A phenylalanine on one of the target's helices sits in the middle of this site, among other nonpolar side chains and a rim of polar and charged ones. The target is bacterial dihydroneopterin triphosphate 2'-epimerase, and the binder is a nanobody.

Target sequence: MGTIKLKKIRARTIIGCMGIERVEKQDILINLEVKYDSTKASLSDNVEDSLNYKDLEGKVVEFVENSDFHILERLSRAILEFILQDSRIKWSSIEIEKPKALKFCDTVSYSITSDDI

Starting nanobody: EVQLVESGGGLVQAGGSLRLSCVASGISISGHWLAWYRQPPGNERDWVATILKKATFYADSVKGRFTVSRDNAKNTLYLQMNSLEPEDTATYYCWDFDSQIWGQGTLVTVSS

Predicted complex (target, then binder):
């Protein structure tokens, strides 16, 4: 099993329960790990045997930017379930940060893995 | 009660087209993440297509042949299936992430 890590994916989405949060998009950061069977790709050196991480990044951003969930728990679960629609992905981990959400800390985040769902 | 009901399945020859419908009742599907899955005979349920607002996503096996869409006024999800192949034979299910509800399925049989 190989692991692809997409670190600090930048997206803007509607997230949160407060009135302004329902109409103004917020910046979030997404840390994503996916595991797939990379044996064939590692032996062939053929990109067609690999999981396309550029395509994965683009799909995740498009999905997230069209979402309007209220809490990080729901958004994180939705992204994880969306990613796992691709049966080549055997395991995934997601962390979502809201870097400007709180007054007294730099960021708040929520993490979940495919083992938890 | 909340229900999703698929229709439009049937027997079609390879190369043909079919349009599936999934009518929701008891909830509005506007803005929901909706998907089509299929279960070939004797196999696991496979993802086919997803729609969230205007964004659409497809399994590689159906890209360019299938189109997912919705009509919020009719509370209905559609799957337009073109250039059908025998490998597309399956029971097709609609699914709503927001309510976590599956439809009962509609059978599509593609004959050679």
């Amino acid at each position: 099993m190989g692991t692809i890590k997409l670190k600090k994916i930048r997206a803007r989405t509607i997230i949160g329960c407060m009135g302004i949060e329902r109409v103004e998009k917020q910046d979030i950061l997404i840390n994503l790990e996916v595991k797939y069977d990379s044996t064939k790709a590692s032996l062939s050196d053929n990109v067609e045997d690999s999981l396309n991480y550029k395509d994965l990044e683009g799909k995740v951003v498009e999905f997230v930017e069209n979402s309007d969930f209220h809490i990080l728990e729901r958004l994180s679960r939705a992204i994880l379930e969306f990613i796992l629609q691709d049966s080549r992905i055997k395991w995934s981990s997601i962390e979502i940060e809201k870097p400007k959400a709180l007054k007294f800390c730099d960021t708040v985040s929520y993490s979940i893995t495919s083992d938890d769902i | 009660e909340v229900q999703l009901v698929e229709s439009g399945g049937g027997l079609v020859q390879a190369g043909g087209s079919l349009r599936l419908s999934c009518v929701a009742s008891g909830i509005s599907i506007s803005g929901h993440w909706l998907a089509w899955y299929r279960q070939p005979p004797g196999n696991e349920r496979d993802w086919v297509a997803t729609i969230l607002k205007k964004a659409t996503f497809y399994a590689d096996s159906v890209k360019g042949r299938f189109t997912v869409s919705r009509d919020n006024a009719k509370n209905t999800l559609y799957l337009q299936m073109n250039s059908l192949e025998p490998e597309d034979t399956a029971t097709y299910y609609c699914w709503d992430f927001d309510s976590q509800i599956w439809g009962q399925g509609t059978l599509v049989t593609v004959s050679s």

That phenylalanine is the target's F63. Numbering runs sequentially along each chain, not by an antibody scheme. Every structure and outcome here is a computed view of the interface, and none is a laboratory measurement. Each trial mutates the template, meaning the best design so far, so mutated residues always belong to the binder.

## Trial 1

In the starting nanobody, A35 grazes the target's Q85, T50 hydrogen-bonds to it, and K53 rests on target N66 while forming a salt bridge with D68. What do A35→T, T50→I and K53→Y do?

Result: Predicted binding is far weaker, and no reliable pose emerges. Removing both a hydrogen-bonding hydroxyl and a paired charge is a plausible cause.

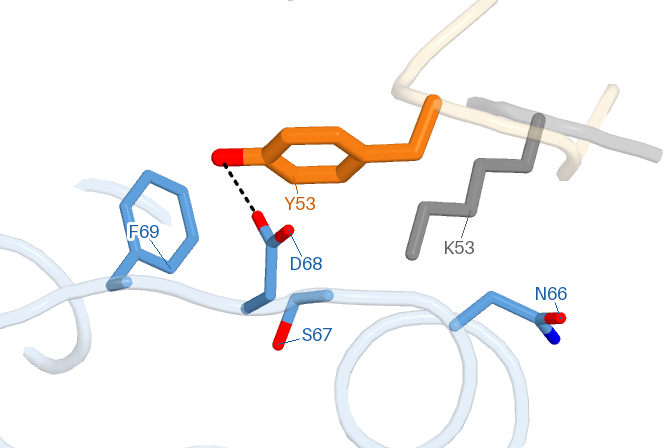
K53→Y is shown with the old side chain gray, the new one orange, and target N66, S67, D68 and F69 blue. Throughout, dashed lines are the polar contacts of just the one model drawn; the text counts only contacts that most of the models share.

## Trial 2

L52 in CDR2 lies against target F63, N66 and S67, while D98 in CDR3 has a backbone hydrogen bond with target R74. How do L52→V and D98→R fare?

Result: The design ranks worse. V52 reaches only F63, and R98 has no lasting contact. Valine may be too short, and arginine may be repelled by R74.

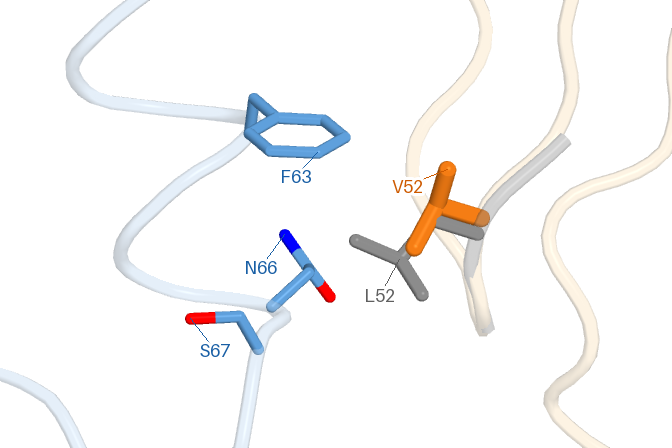
L52→V is shown beside target F63, N66 and S67.

## Trial 3

F57 in CDR2 covers target K59, E62, F63 and F82, and F97 in CDR3 covers target F69, R74, A78 and E81. What follows from F57→W and F97→Q?

Result: Predicted binding is about the same, so the template stays. W57 keeps the old contacts and adds a hydrogen bond to E62, while Q97 trades its packing for one to E81. Binder K53 gains a bond to the backbone of target N66, but binder L52 loses target S67 and binder D98 loses its bond to R74. Gains and losses may cancel.

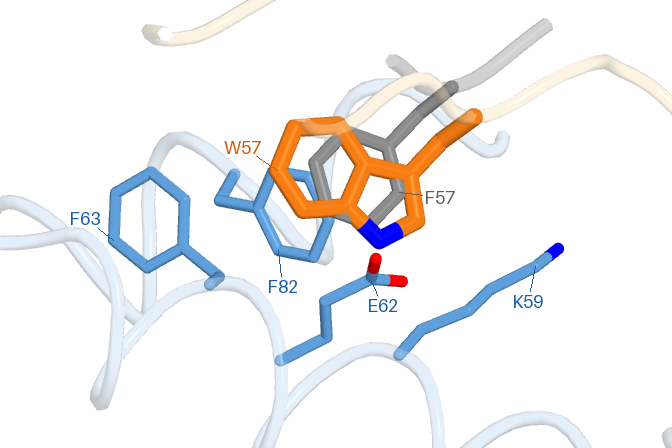
F57→W appears with target K59, E62, F63 and F82.

## Trial 4

W33 in CDR1 sits against target F63, A78, E81 and F82, sharing both phenylalanines with binder F57. What happens with W33→I and F57→Y?

Result: This pair ranks far worse and cannot be placed with confidence. Isoleucine may fill the nonpolar patch less well than a ring, or the tyrosine hydroxyl may be hard to accommodate.

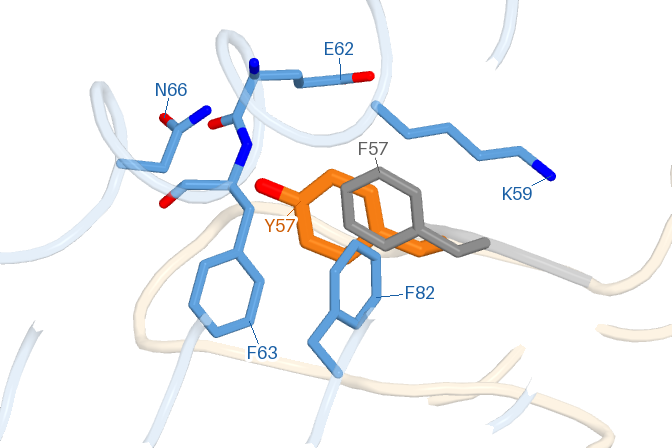
F57→Y is drawn among target K59, E62, F63, N66 and F82.

## Trial 5

L52 touches target F63, N66 and S67, binder K53 pairs with target D68, and binder F97 lies by target F69 and A78. Where do L52→I, K53→T and F97→Y leave the design?

Result: Predicted binding is much weaker, with no dependable pose. Threonine cannot form the salt bridge, which may matter, but the three effects are not separated.

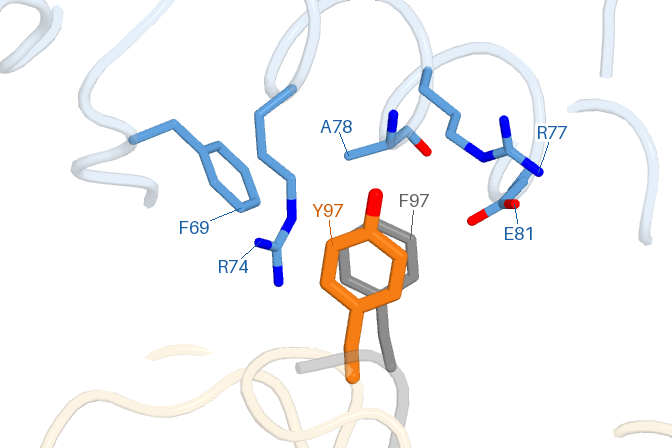
F97→Y is shown near target F69, R74, R77, A78 and E81.

## Trial 6

The small A55 in CDR2 fits against target E62 and N66, and binder F97 contacts target F69, R74, A78 and E81. How does A55→R with F97→Y compare?

Result: It ranks far worse, and its placement is uncertain. Arginine may crowd the target helix, although F97→Y, shared with trial 5, is also suspect.

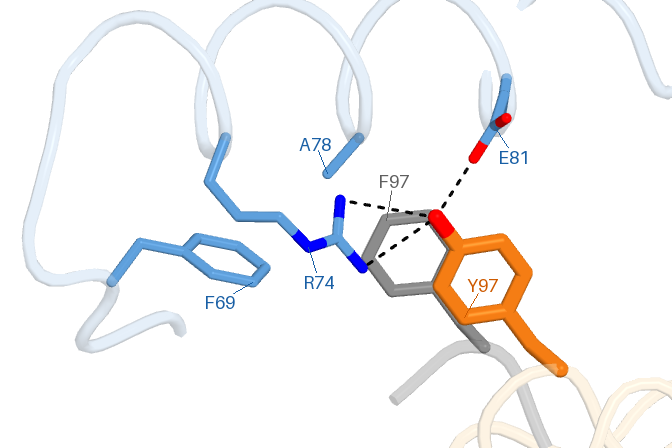
F97→Y appears beside target F69, R74, A78 and E81.

## Trial 7

W33 and F57 both press on the target's F63 and F82. What is the effect of W33→F and F57→V?

Result: Predicted binding is far weaker, without a trustworthy pose. Position 33 stays aromatic while 57 loses its ring and much of its reach, so valine seems the likelier cause.

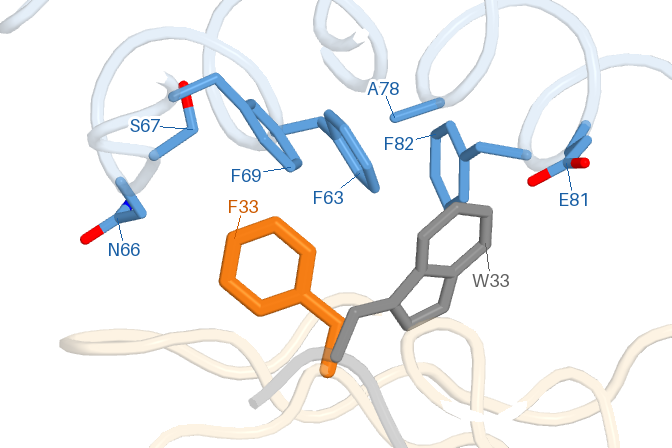
W33→F is shown with target residues including F63, A78, E81 and F82.

## Trial 8

T50 hydrogen-bonds to target Q85, while binder F57 and F97 lie on the patches around target F63 and F69, respectively. What comes of T50→A, F57→Y and F97→Y?

Result: The variant ranks far worse and finds no convincing pose. Alanine cannot keep the Q85 bond, and each tyrosine may bury a hydroxyl without a partner.

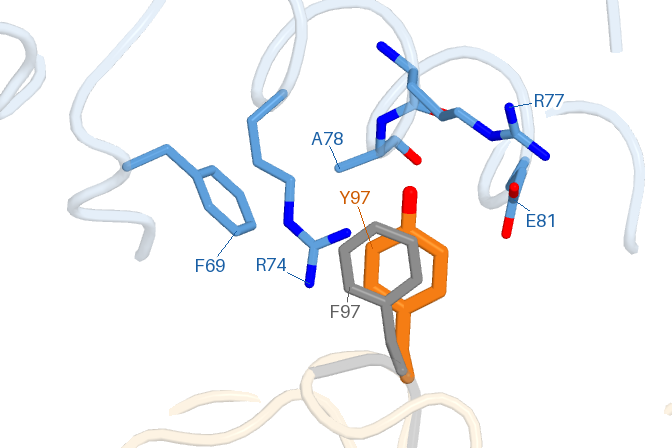
F97→Y is laid onto the template's pose beside target F69, R74, R77, A78 and E81.

## Trial 9

T56 in CDR2 has no regular target contact, and Q100 in CDR3 only brushes target E81. What do T56→R and Q100→L change?

Result: Predicted binding is stronger, and this becomes the template. R56 just reaches target E62, L100 makes no lasting contact, and binder F97 loses its packing on target F69, R74 and A78. Attraction between R56 and E62 may help, but the contacts do not really explain the gain.

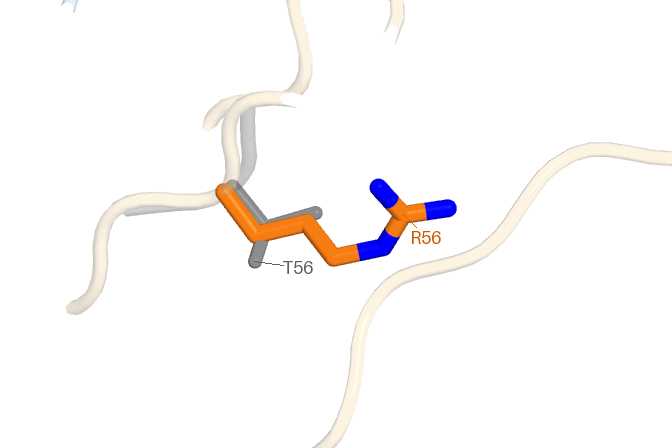
T56→R is shown with no target residue close enough to draw.

## Trial 10

On the target, Q85 bonds with binder T50, and F63 meets both binder L52 and F57. How do T50→V, L52→N and F57→Y rank?

Result: They rank far worse, leaving no reliable pose. Valine resembles threonine in shape but lacks its hydroxyl, and the other two mutations bring polar groups toward F63. Any of these could contribute.

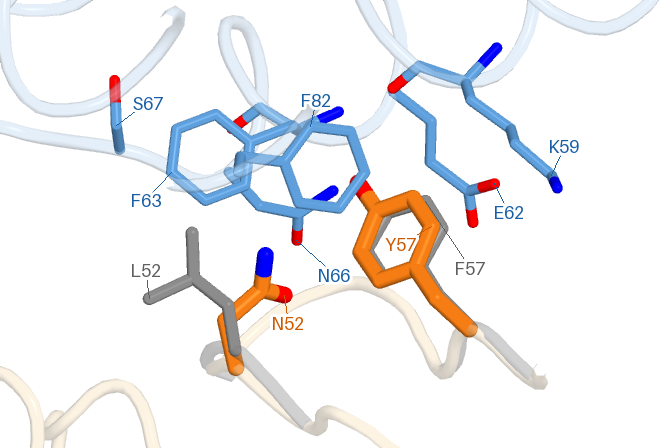
F57→Y and L52→N are overlaid on the template's pose near target residues including E62, F63, N66 and F82.

## Trial 11

K54 and R56 in CDR2 make only glancing contact with target N66 and E62, respectively. What happens with K54→M and R56→S?

Result: Predicted binding is far weaker. M54 still skims N66 and S56 has no steady partner, too little change to explain the drop. Losing two positive charges near the target's acidic E62 and D68 is a possible reason.

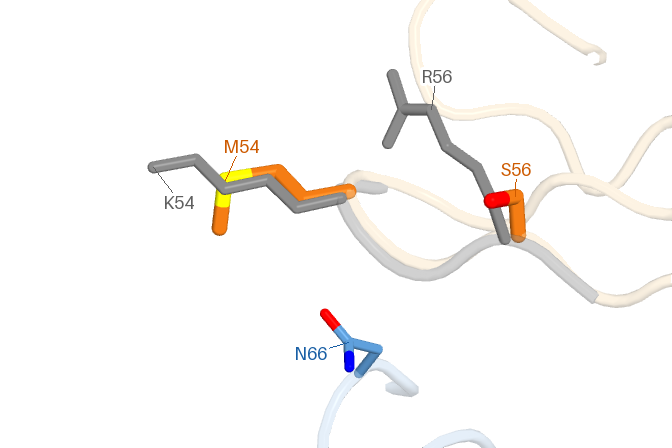
K54→M and R56→S appear with target N66.

## Trial 12

T50 bonds to target Q85, and binder F57 spans target K59, E62, F63 and F82. What do T50→E and F57→L bring?

Result: The design ranks far worse and has no settled pose. Glutamate puts a longer, charged group where a small hydroxyl fits, and leucine may not replace the flat face of a ring.

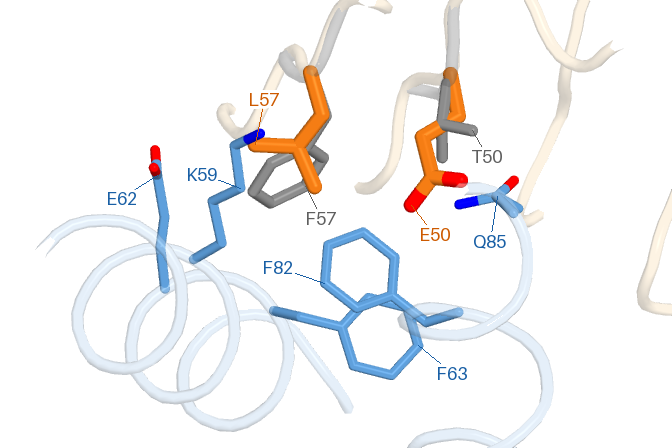
F57→L and T50→E are laid onto the template's pose with target K59, E62, F63, F82 and Q85.

## Trial 13

W33 contacts target F63, A78, E81 and F82, while binder K54 grazes target N66. How does the design respond to W33→A and K54→Y?

Result: Predicted binding is much weaker, and no pose is dependable. Alanine probably leaves a gap at the center of the interface, and the lost charge at 54 may add to the cost.

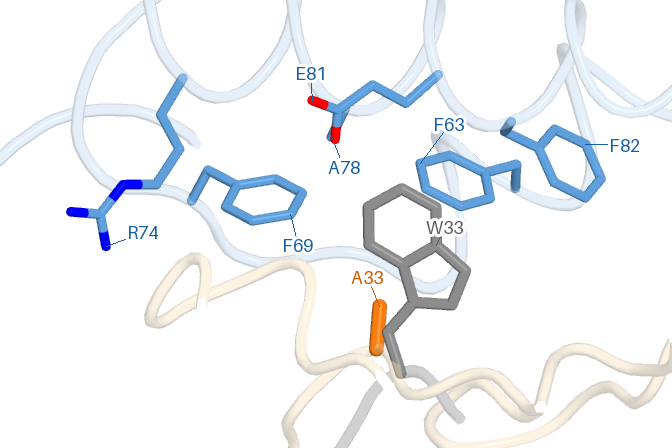
W33→A is drawn among target F63, F69, R74, A78, E81 and F82.

## Trial 14

W33 and L52 meet at target F63, the former also touching target A78, E81 and F82, the latter N66 and S67. What about W33→F with L52→I?

Result: The pair ranks better and is carried forward. F33 keeps the tryptophan's partners, and I52 adds target F69 to the leucine's. Binder K53 now lies against target D68, and binder F97 gains packing on E81 and a backbone hydrogen bond with target R74. The reshaped pair may seat more snugly, which suggests that their companion mutations are behind the losses in trials 5 and 7.

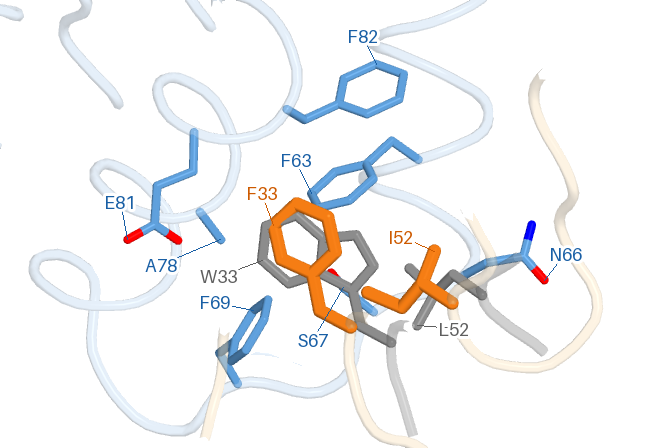
W33→F and L52→I are shown with target F63, N66, S67, F69, A78, E81 and F82.

## Trial 15

F33 sits on the patch around target F63, while binder K53 and D98 form salt bridges with target D68 and R74, respectively. What follows from F33→L, K53→F and D98→Y?

Result: Predicted binding is far weaker, with no credible placement. Both charge pairs and the central ring go at once, so each may bear part of the cost.

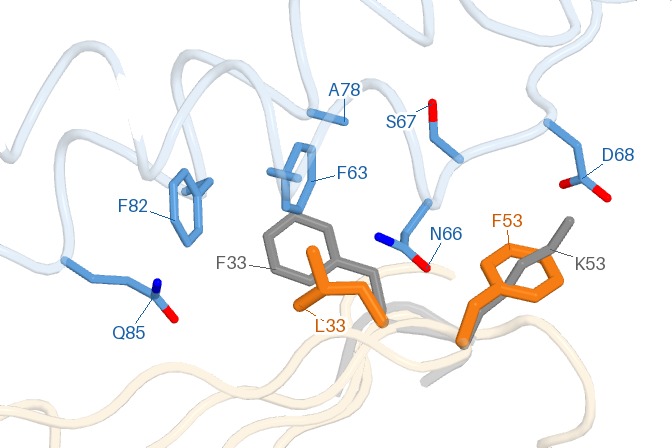
F33→L and K53→F are overlaid on the template's pose near target residues including F63, D68, A78 and F82.

## Trial 16

I52 touches target F63, N66, S67 and F69, and binder F57 touches target K59, E62, F63 and F82. How do I52→T and F57→Y fare?

Result: They rank far worse, and the pose is unresolved. Added polarity near F63 is a likely reason. Every variant so far with F57→Y fares this way, though none isolates it.

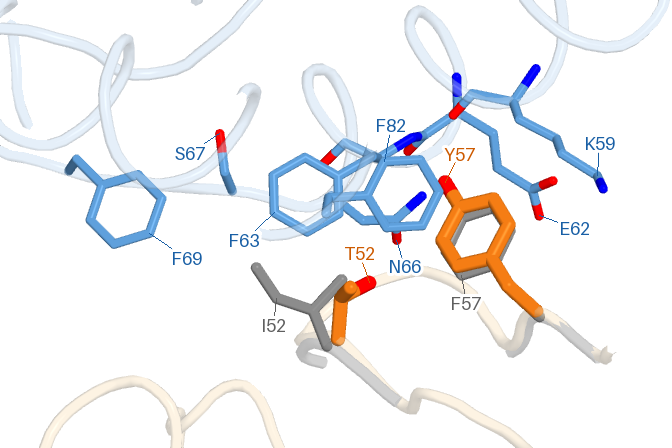
F57→Y and I52→T are laid onto the template's pose by target residues including E62, F63, F69 and F82.

## Trial 17

K53 rests on target N66 and D68 and forms a salt bridge with the latter, while binder K54 brushes N66. What do K53→T and K54→S do?

Result: Predicted binding is far weaker. T53 hydrogen-bonds to the backbone of N66 and S54 still brushes that residue, but the salt bridge is gone. As in trial 11, positive charge on CDR2 seems to matter.

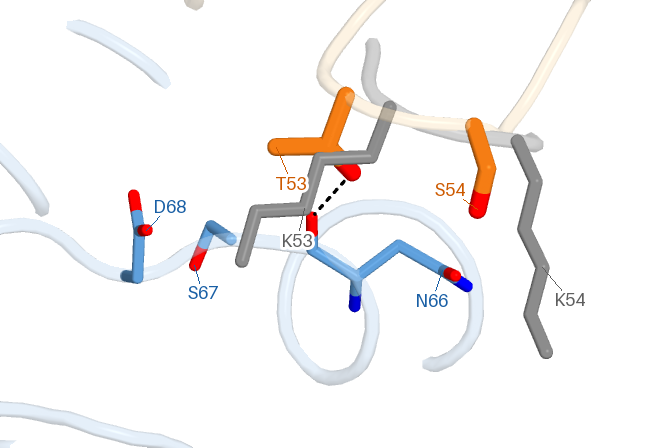
K53→T and K54→S appear beside target N66, S67 and D68.

## Trial 18

L34 and L100 have no steady target contact, and D98 forms a salt bridge with target R74. What is the effect of L34→Q, D98→E and the reversion L100→Q?

Result: The design ranks better and becomes the template. Q34 stays clear of the target, Q100 grazes target E81, and E98 trades the salt bridge for a backbone hydrogen bond with R74 and packing on target F69. Binder Y37 gains a hydrogen bond to target Q85, binder K54 a backbone bond with target N66, and binder W95 contact with E81. Binder I52 lets go of F69, and binder F97 loses its bond to R74. A small shift in seating may be responsible, but no single mutation can be credited.

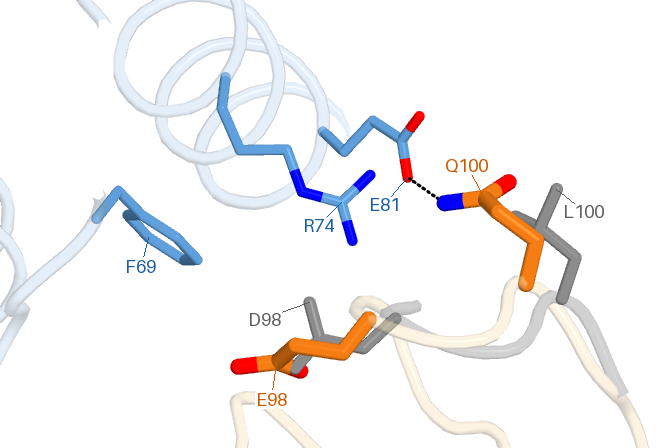
D98→E and L100→Q are shown with target F69, R74 and E81.

## Trial 19

I52 contacts target F63, N66 and S67, binder A55 meets target E62 and N66, and binder F97 covers target F69, R74, R77, A78 and E81. How do I52→M, A55→V and F97→Q compare?

Result: Predicted binding is weaker, and the template stays. M52 keeps the same partners, V55 loses E62, and Q97 hydrogen-bonds to R74 and E81 but packs only against E81. Binder Y37 loses its bond to target Q85, and binder K53 its packing on target N66 and D68. The new polar bonds apparently do not repay these losses.

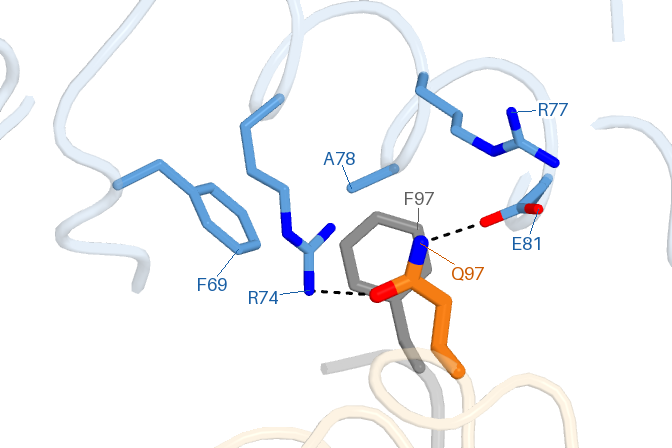
F97→Q is drawn among target F69, R74, R77, A78 and E81.

## What the predictions favor

The best design comes from trial 18 and ranks far better than the start, with a confidently predicted interface. It carries W33→F, L34→Q, L52→I, T56→R and D98→E.

Final nanobody: EVQLVESGGGLVQAGGSLRLSCVASGISISGHFQAWYRQPPGNERDWVATIIKKARFYADSVKGRFTVSRDNAKNTLYLQMNSLEPEDTATYYCWDFESQIWGQGTLVTVSS

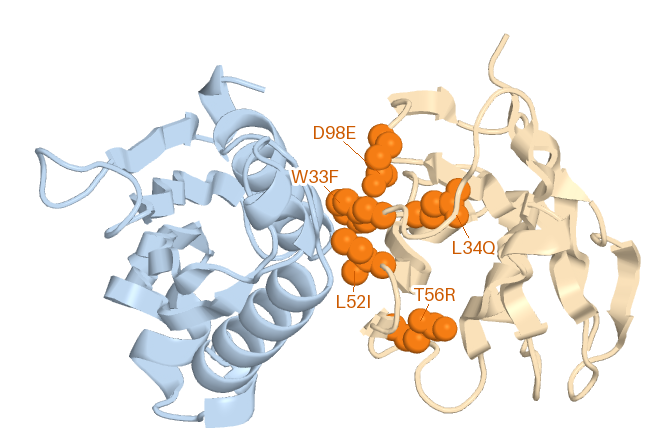
The whole final complex shows the target in pale blue, the binder in pale orange, and side chains that differ from the start as orange spheres.

Around the target's F63 and F82, the predictions favor aromatic rings at binder positions 33 and 57, with a nonpolar side chain of isoleucine's size at 52. Phenylalanine serves at both aromatic positions, and tryptophan appears tolerated. Toward target F69, R74 and E81, they favor phenylalanine at binder position 97 and an acidic residue at 98.

At the rim, they favor binder T50 and the framework's Y37 and W47 hydrogen-bonding to target Q85. They also favor a positive CDR2, with K53 paired to target D68 and the binder's K54 and R56 flanking a small A55.

Because mutations are always tried in groups, the cautions are inferences. The predictions argue against removing the rings at 33 or 57, putting tyrosine at 57 or 97, making 52 shorter or polar, replacing T50, enlarging A55, and stripping positive charge from CDR2.